# Substitutions in a nanobody against a DUF1127 domain-containing protein

The target, a DUF1127 domain-containing protein from Paracoccaceae: MGTFTLTNPATAHHSAPWLTDIMTRFNRYRLYRQTYNELSALDARQLDDLGLTRSMLKRVAYQAAYDAA

The starting nanobody, numbered sequentially along its chain: QVQLVESGGGLVQPGGSLRLSCAASGIILSNSGSGWYRQAPGKQRELVARSLVGGLPLYADSVKGRFTISRDNDKSTVYLQMNSLKPEDTAVYYCNIVEYYGGYGYQRESWGQGTQVTVSS

Structure prediction before any mutation:
């Protein structure tokens, strides 16, 4: 009769996948909002220096938050 | 007080490289947007590169593919790696950092004194 070596299987990687997915979606949205706010705070000359127009900012912020995922 | 000190400028031949540093004492970079501006004689200061709080780098079209903005939050230092330098890159380069105080709804903007970059054949 061998000793029971209890290797603890509570390496608790069993977090609910749906809960992790919700948090990821929330963090992507926060990043989108932060990026958009930062870009929107730039004045017209600064945007021009970067080759951006106001009409581009939502797309750029979206790509930054969601395509980098 | 917040203090920004640029270094790494100098004289370099066309095609050369320089790495600018901006040591930002008194600033937590992880909560900040960072940028590099430049001003050539007789011209207006222009935004060259900016790293947003979330890490998104943005560049002027004239430097895309040649310049890279980065930062080291532990050393509170912002960098600009400048490769394939051209005579038109000659300017005084200024570091700019904007701290965002989301809980207070305002921001603090800080500028360095500038470092000269000269690209001459």
């Amino acid at each position: 009769m061998g000793t029971f070596t209890l290797t603890n299987p509570a390496t608790a990687h069993h977090s609910a996948p749906w809960l992790t997915d919700i948090m990821t979606r929330f963090n992507r949205y926060r990043l989108y909002r932060q990026t958009y706010n930062e870009l929107s705070a730039l004045d017209a000359r600064q945007l021009d220096d970067l080759g951006l127009t106001r009409s581009m900012l939502k797309r750029v912020a979206y790509q930054a938050a969601y395509d980098a995922a | 007080q917040v203090q920004l000190v640029e270094s790494g400028g100098g004289l370099v031949q066309p095609g050369g490289s320089l790495r600018l540093s901006c040591a930002a004492s008194g600033i937590i970079l992880s909560n900040s947007g960072s940028g590099w501006y430049r001003q050539a004689p007789g011209k207006q200061r222009e935004l060259v590169a900016r790293s947003l709080v979330g890490g998104l780098p943005l560049y002027a079209d004239s430097v895309k593919g040649r310049f890279t903005i980065s930062r080291d939050n532990d050393k509170s230092t912002v960098y600009l790696q400048m490769n394939s330098l051209k005579p038109e890159d000659t300017a005084v380069y200024y570091c700019n950092i904007v701290e965002y105080y989301g809980g207070y709804g305002y921001q603090r903007e800080s500028w360095g004194q500038g470092t000269q970059v000269t690209v001459s054949s």

Nothing here is measured in a laboratory; structures and outcomes alike are computed predictions.

Trial 1. Following R50I, L52A, L58N and Y59D, the complex is predicted to be far less stable than with the starting design, which remains the template for further substitutions. In the template, the binder's CDR2 lays Leu52 against target Glu38 and Leu39, and Leu58 against target Leu50, while Arg50 and Tyr59 only graze the target. The variant cannot be placed reliably. Shrinking one leucine and making the other polar plausibly removes hydrophobic contact, although no substitution is isolated.

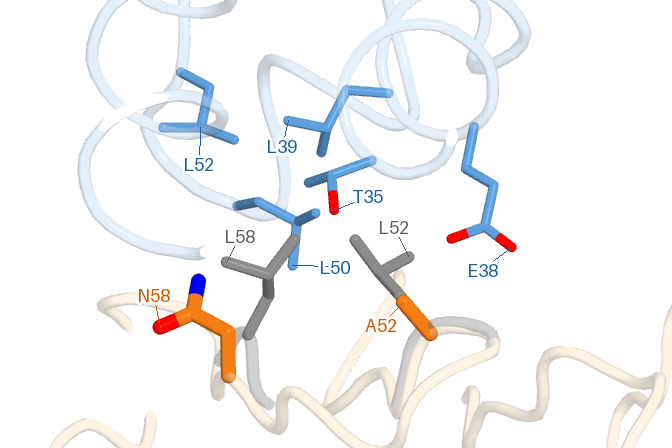
L58N and L52A on the earlier pose near target Glu38, Leu39 and Leu50, with old side chains gray, new ones orange and target residues blue. Each close-up shows one of several predicted models, with close polar atoms joined by dashes; the text counts only contacts that most of the models share.

Trial 2. As a variant of the template, the design with R50T, G54P, L56H and L58R is predicted to be a much weaker binder. Its position on the target is unresolved. Binder Leu56 and Leu58 ordinarily meet target Ala64 and Leu50, nonpolar partners that offer little to histidine or arginine. Proline may also strain the CDR2 backbone at position 54.

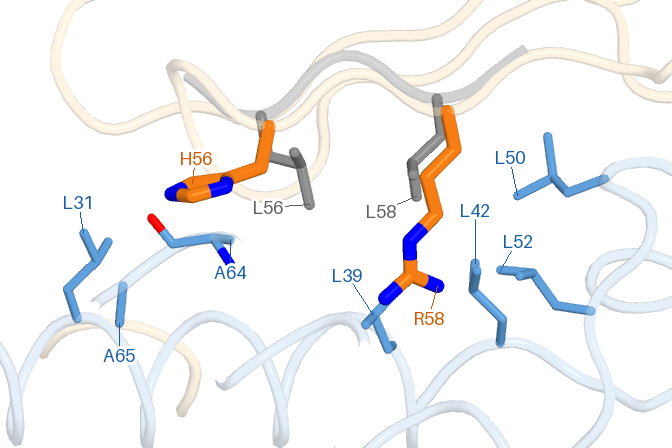
L56H and L58R on the earlier pose, near target Leu50, Leu52 and Ala64.

Trial 3. With V53K in place, predicted binding rises, and the variant becomes the template. Binder Lys53 keeps valine's backbone hydrogen bond to target Glu38 but loses its packing against that residue. Elsewhere in the binder, Arg50 settles against target Leu42 and Tyr100 gains a hydrogen bond to Glu38. The lysine forms no salt bridge itself, so the benefit may come through these neighbors.

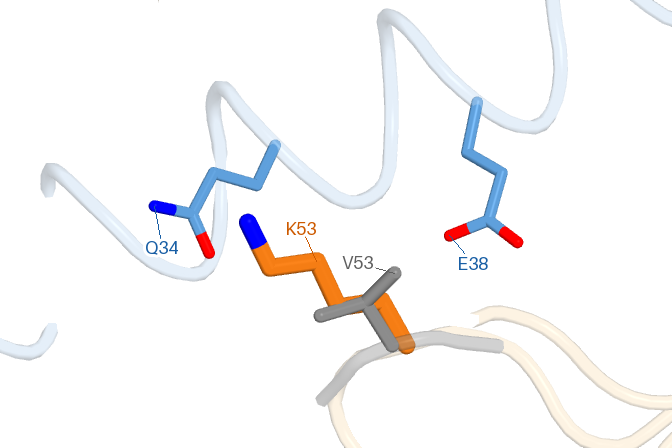
V53K beside target Gln34 and Glu38.

Trial 4. Against the template, Y104G is predicted to leave the nanobody a poorer binder. Neither tyrosine nor glycine at this CDR3 position has a persistent target contact. However, binder Arg50 loses both the salt bridge it makes to target Glu38 in the template and its contact with Leu42. A more flexible loop might unsettle the interface indirectly.

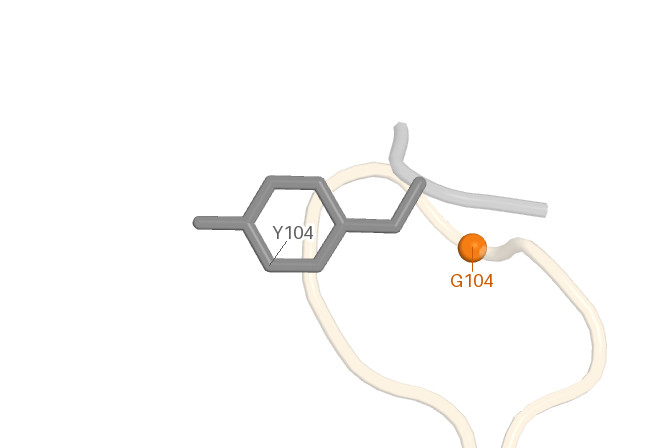
Y104G, with the old binder laid onto the new pose and no target residue close enough to draw.

Trial 5. Together, L52I, G54N, Y59L and Y100A push predicted binding sharply downward. No dependable arrangement of the complex emerges. Alanine can supply neither the hydrogen bond nor the ring contact that binder Tyr100 offers target Glu38, and isoleucine reshapes the side chain facing Glu38 and Leu39. The individual costs cannot be separated.

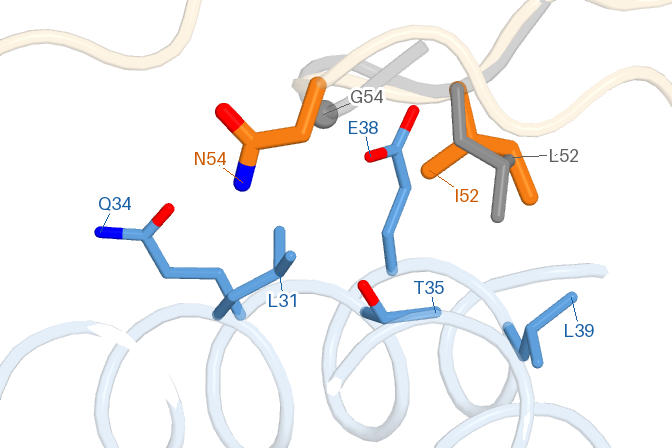
L52I and G54N on the earlier pose, near target Leu31, Glu38 and Leu39.

Trial 6. Following Y100F, the modelled complex is less stable. The binder's ring still rests against target Glu38, but without the hydroxyl its hydrogen bond disappears, and binder Arg50 loses its salt bridge to the same glutamate. In this template the hydroxyl appears to support a polar network around the carboxylate.

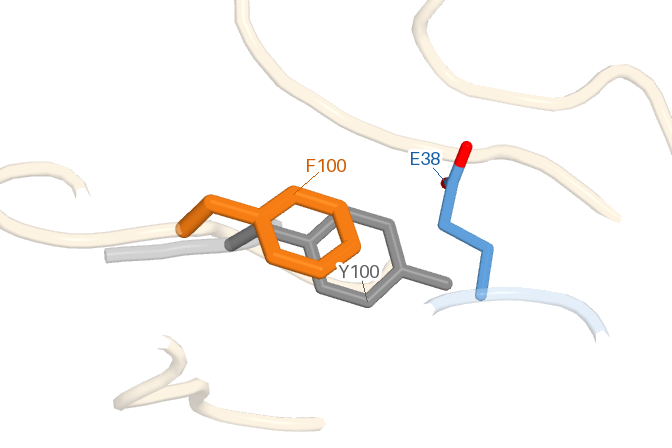
Y100F beside target Glu38.

Trial 7. The variant carrying G33V, R50Y, L56E and Y59D is expected to be a far weaker binder than the template. Its binding mode is uncertain. Tyrosine cannot reproduce the salt bridge from binder Arg50 to target Glu38, and glutamate puts a charge where binder Leu56 meets target Ala64. Valine also adds bulk in CDR1, close to Glu38. Any of these could contribute.

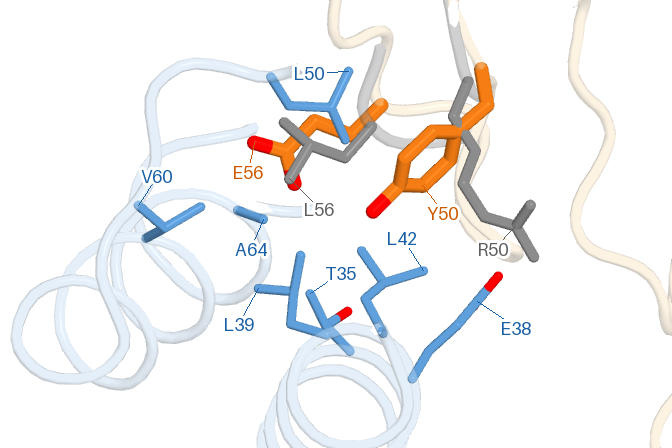
R50Y and L56E on the earlier pose, near target Glu38, Leu42 and Ala64.

Trial 8. With L52I, L56E, L58Q and Y59F in place, predicted binding falls steeply. The variant finds no convincing position on the target. All three contacting leucines of the binder's CDR2 change at once, and those facing target Ala64 and Leu50 become charged or polar. The cost of burying such groups against hydrocarbon is a likely explanation.

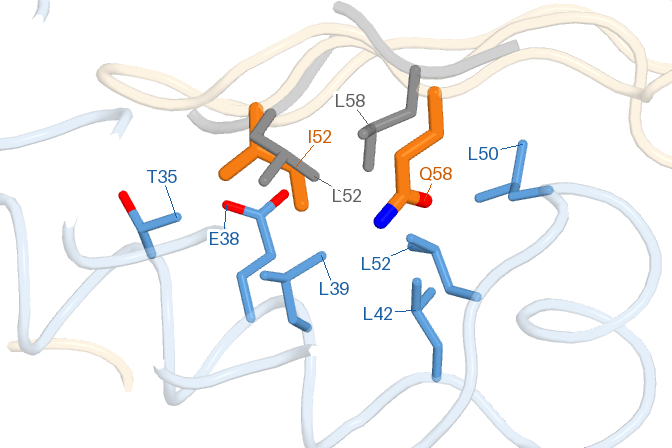
L52I and L58Q on the earlier pose, near target Glu38, Leu39 and Leu50.

Trial 9. Against the template, G33H is predicted to leave the nanobody a much poorer binder. Gly33 of the binder only brushes target Glu38, yet this single substitution leaves the complex without a well-defined geometry. Glycine probably matters for the room it leaves or the backbone shape it permits, so a faint contact need not mark a free position.

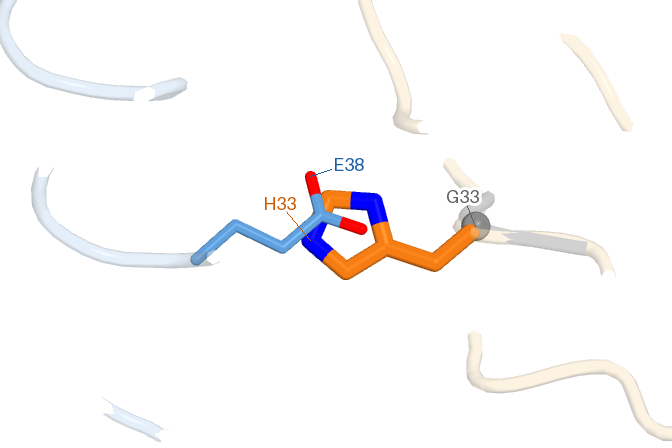
G33H on the earlier pose, beside target Glu38.

Trial 10. On its own, L52H pushes predicted binding far downward. Binder Leu52 fits against target Glu38 and Leu39, whereas the histidine variant has no trustworthy placement. A flat, polar ring seems a poor replacement for an aliphatic side chain here, even with a glutamate nearby.

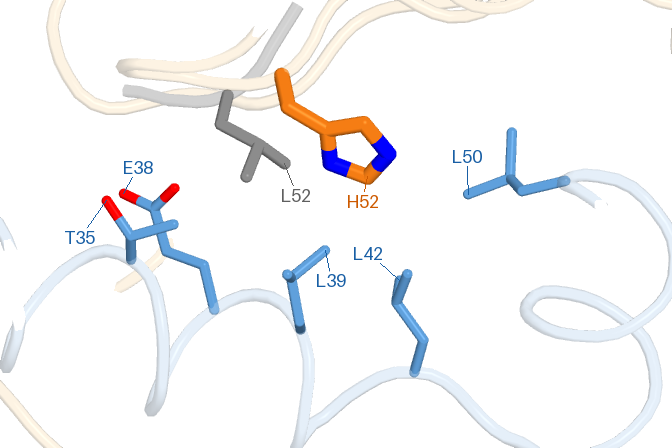
L52H among target Thr35, Glu38, Leu39 and Leu42.

Trial 11. Following K53I, P57T, V98R and Y100F, the complex is predicted to be more stable, and all four pass into the template. Binder Ile53 keeps the backbone hydrogen bond to target Glu38 and adds packing against Gln34 and Glu38. In CDR3, Arg98 reaches the backbone of target Ala41 with a hydrogen bond, where valine had no lasting contact. Framework Tyr37 gains packing against target Gln46, while position 57 stays clear of the target. As in trial 6, Phe100 keeps its ring contact, but its hydrogen bond and the Arg50 salt bridge are gone. The other substitutions appear to offset those losses, though none can be credited alone.

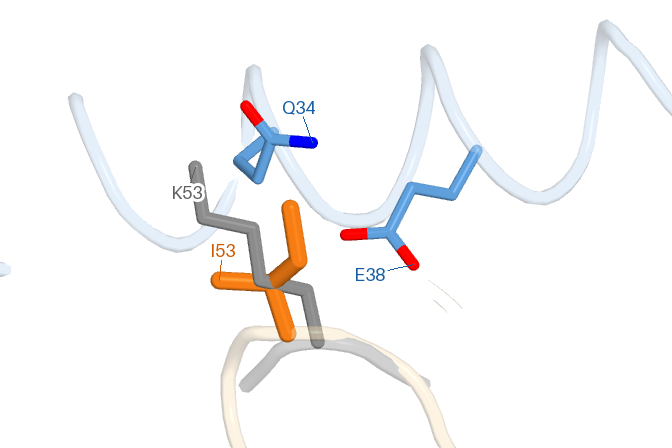
K53I beside target Gln34 and Glu38.

Trial 12. As a variant of the template, the design with I53V, R98L, F100Q and Y106G is a weaker predicted binder. Binder Val53 preserves the contacts of isoleucine, so the visible losses lie in CDR3. Leu98 cannot hydrogen-bond to target Ala41, Gly106 gives up tyrosine's contact with that alanine, and Gln100 only skims the Glu38 that phenylalanine covered. The combined thinning of contacts may account for the decline.

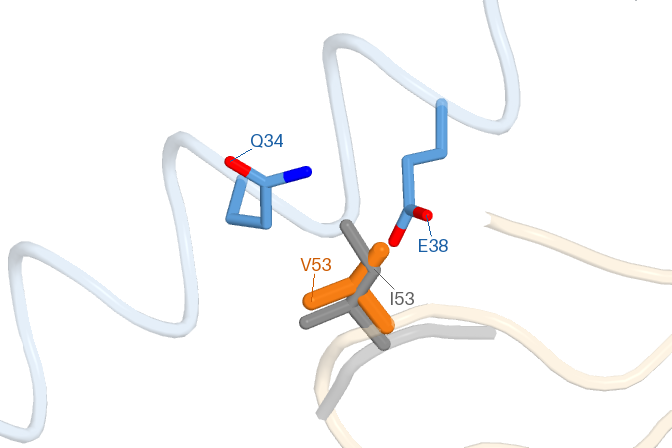
I53V beside target Gln34 and Glu38.

Trial 13. With L52A, G55N, R98I and Y106G in place, computed binding falls a long way. Binder Ala52 loses target Leu39 and makes only glancing contact with Thr35 and Glu38, while neighboring Ile53 stops packing against Glu38. Binder positions 98 and 106 both release target Ala41, and position 55 remains out of contact. The Arg50 salt bridge returns, but apparently cannot make up for so much lost packing.

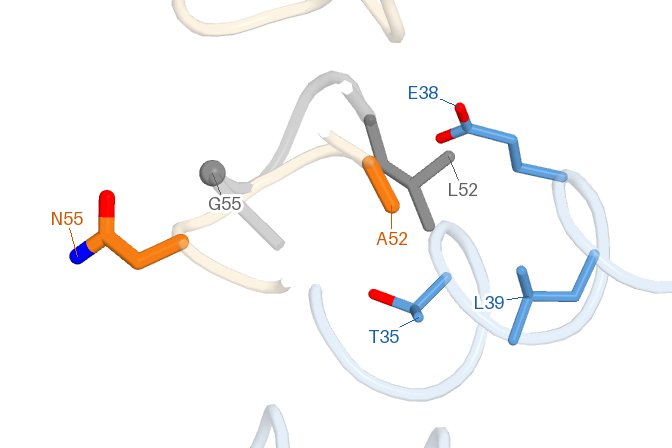
L52A and G55N near target Thr35, Glu38 and Leu39.

Trial 14. Against the template, L52W, Y59G, Y104L and Y106Q are predicted to leave the nanobody a far poorer binder. The variant does not dock in any reliable way. Tryptophan may be too large for the space binder Leu52 occupies beside target Glu38 and Leu39. The CDR3 tyrosines touching target Asn37 and Ala41 are also replaced, so the cause is uncertain.

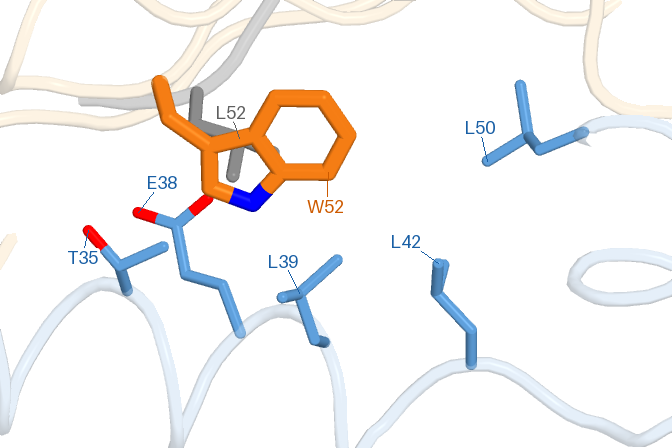
L52W among target Thr35, Glu38, Leu39 and Leu42.

Trial 15. By itself, Y106D moves predicted binding essentially nowhere, and the template keeps its tyrosine. Binder Asp106 loses the ring's contact with target Ala41, and the hydrogen bond from binder Arg98 to that residue goes too. Both interactions therefore look dispensable, which suggests that the larger losses in trials 12 and 13 involve other positions.

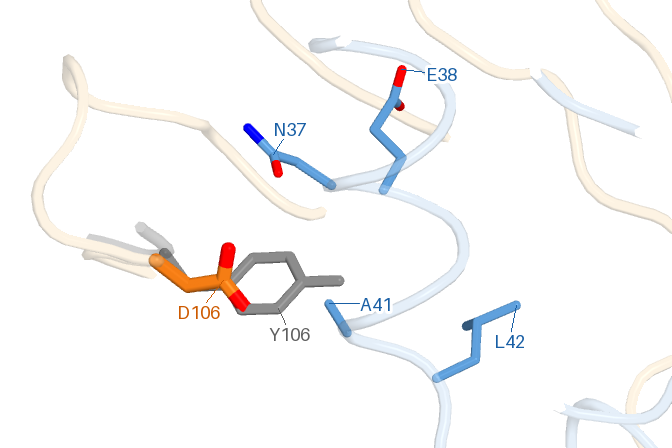
Y106D near target Asn37, Glu38, Ala41 and Leu42.

Trial 16. Following L52V, the modelled complex is about equally stable, and the template retains leucine. Binder Val52 still lies against target Glu38 and exchanges Leu39 for Thr35 as its other partner. Set beside the histidine result, this suggests that the site accepts a compact aliphatic side chain with some latitude in length.

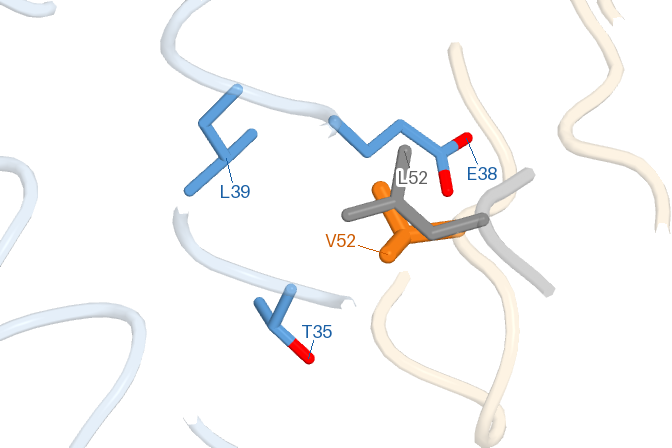
L52V beside target Thr35, Glu38 and Leu39.

Trial 17. The variant with G33P, L58I, R98K and Y106N is predicted to be a much weaker binder than the template. Binder Pro33 now presses against target Glu38, and Ile58 touches target Leu52 as well as Leu50. Binder positions 98 and 106 lose target Ala41, and framework Tyr37 loses its packing against target Gln46. Since the Ala41 contacts seem expendable, replacing Gly33 is a plausible cause, in keeping with trial 9.

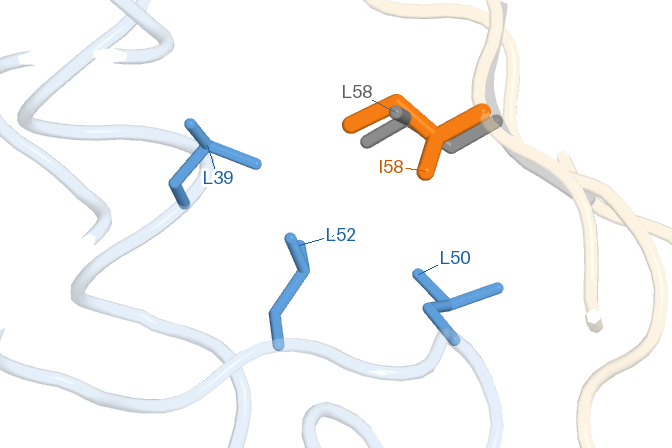
L58I beside target Leu39, Leu50 and Leu52.

Trial 18. With I53L, L56I, Y104F and Y106S in place, predicted binding falls markedly. Binder Leu53 keeps target Gln34 but loses Glu38, including the backbone hydrogen bond that valine, lysine and isoleucine all make. Ile56 still meets target Ala64, Phe104 moves from target Asn37 to Arg30, and Phe100 picks up Gln34. The Ala41 contacts vanish, as does the packing of framework Leu47 against target Asp49. Such scattered changes suggest that the whole binder has shifted, although three of the substitutions are chemically conservative.

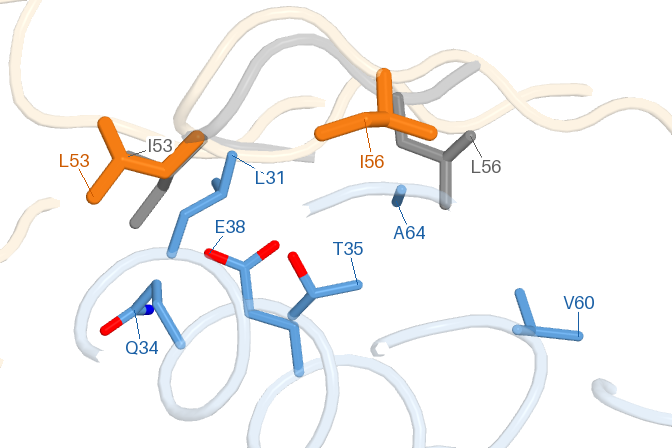
I53L and L56I near target Gln34, Glu38 and Ala64.

Trial 19. Against the template, G54A, L58V, R98L and F100V are predicted to leave the nanobody a much poorer binder. No clear pose results. Valines shorten the binder side chains that reach target Leu50 and Glu38, leucine removes the hydrogen-bond donor facing Ala41, and alanine adds a methyl group near target Leu31 and Glu38. Lost packing and crowding could both contribute.

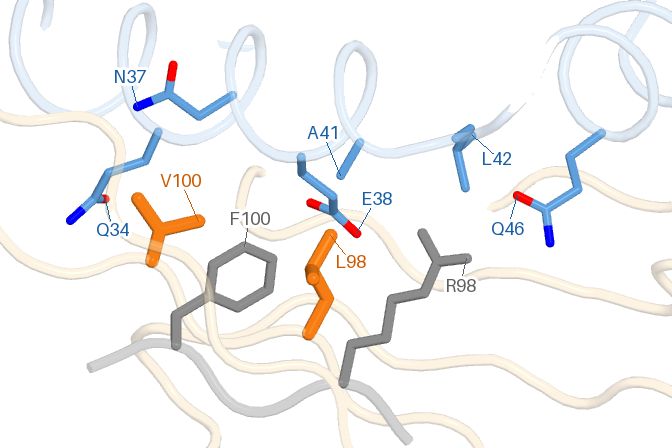
R98L and F100V near target Glu38, Ala41 and Leu42.

The best design overall is the template from trial 11, which differs from the start by V53I, P57T, V98R and Y100F. It is predicted to bind far better than the starting nanobody, with moderate confidence in the modelled interface.

Its sequence is: QVQLVESGGGLVQPGGSLRLSCAASGIILSNSGSGWYRQAPGKQRELVARSLIGGLTLYADSVKGRFTISRDNDKSTVYLQMNSLKPEDTAVYYCNIREFYGGYGYQRESWGQGTQVTVSS

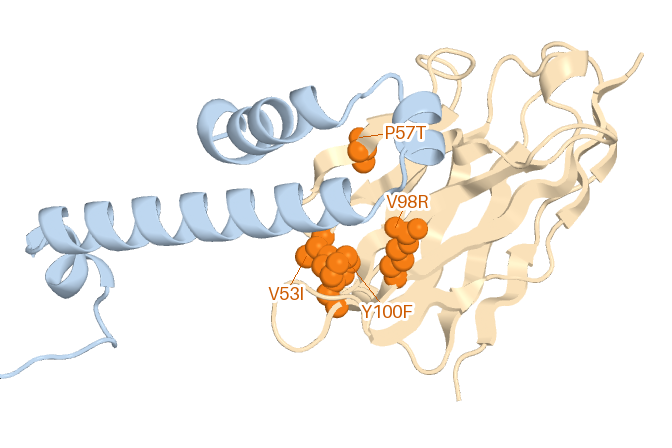
The final complex, with the target pale blue, the binder pale orange and side chains that differ from the start as orange spheres.

The predictions favor a binder built around the target's helical Glu38 and the nonpolar surface nearby. Binder position 52 suits leucine or valine. Position 53 should preserve its backbone hydrogen bond to Glu38, with isoleucine adding packing there and at Gln34. Position 100 favors an aromatic ring, and tyrosine beats phenylalanine in the only direct comparison. Leu56 and Leu58 cover target Ala64 and Leu50, and Arg50 rests against target Leu42, although these binder positions are never varied alone. The unaltered framework also contributes, with Tyr37 meeting target Gln46, Gln44 meeting target Arg45, and Leu47 meeting target Gln46, Asp49 and Leu50.

The models favor keeping the binder's Gly33 and Tyr104, whereas the contacts of Arg98 and Tyr106 with target Ala41 appear optional. They argue against added bulk at position 33 and histidine at 52 and, less directly, against very small or very large residues at 52 and polar or charged side chains at 56 and 58.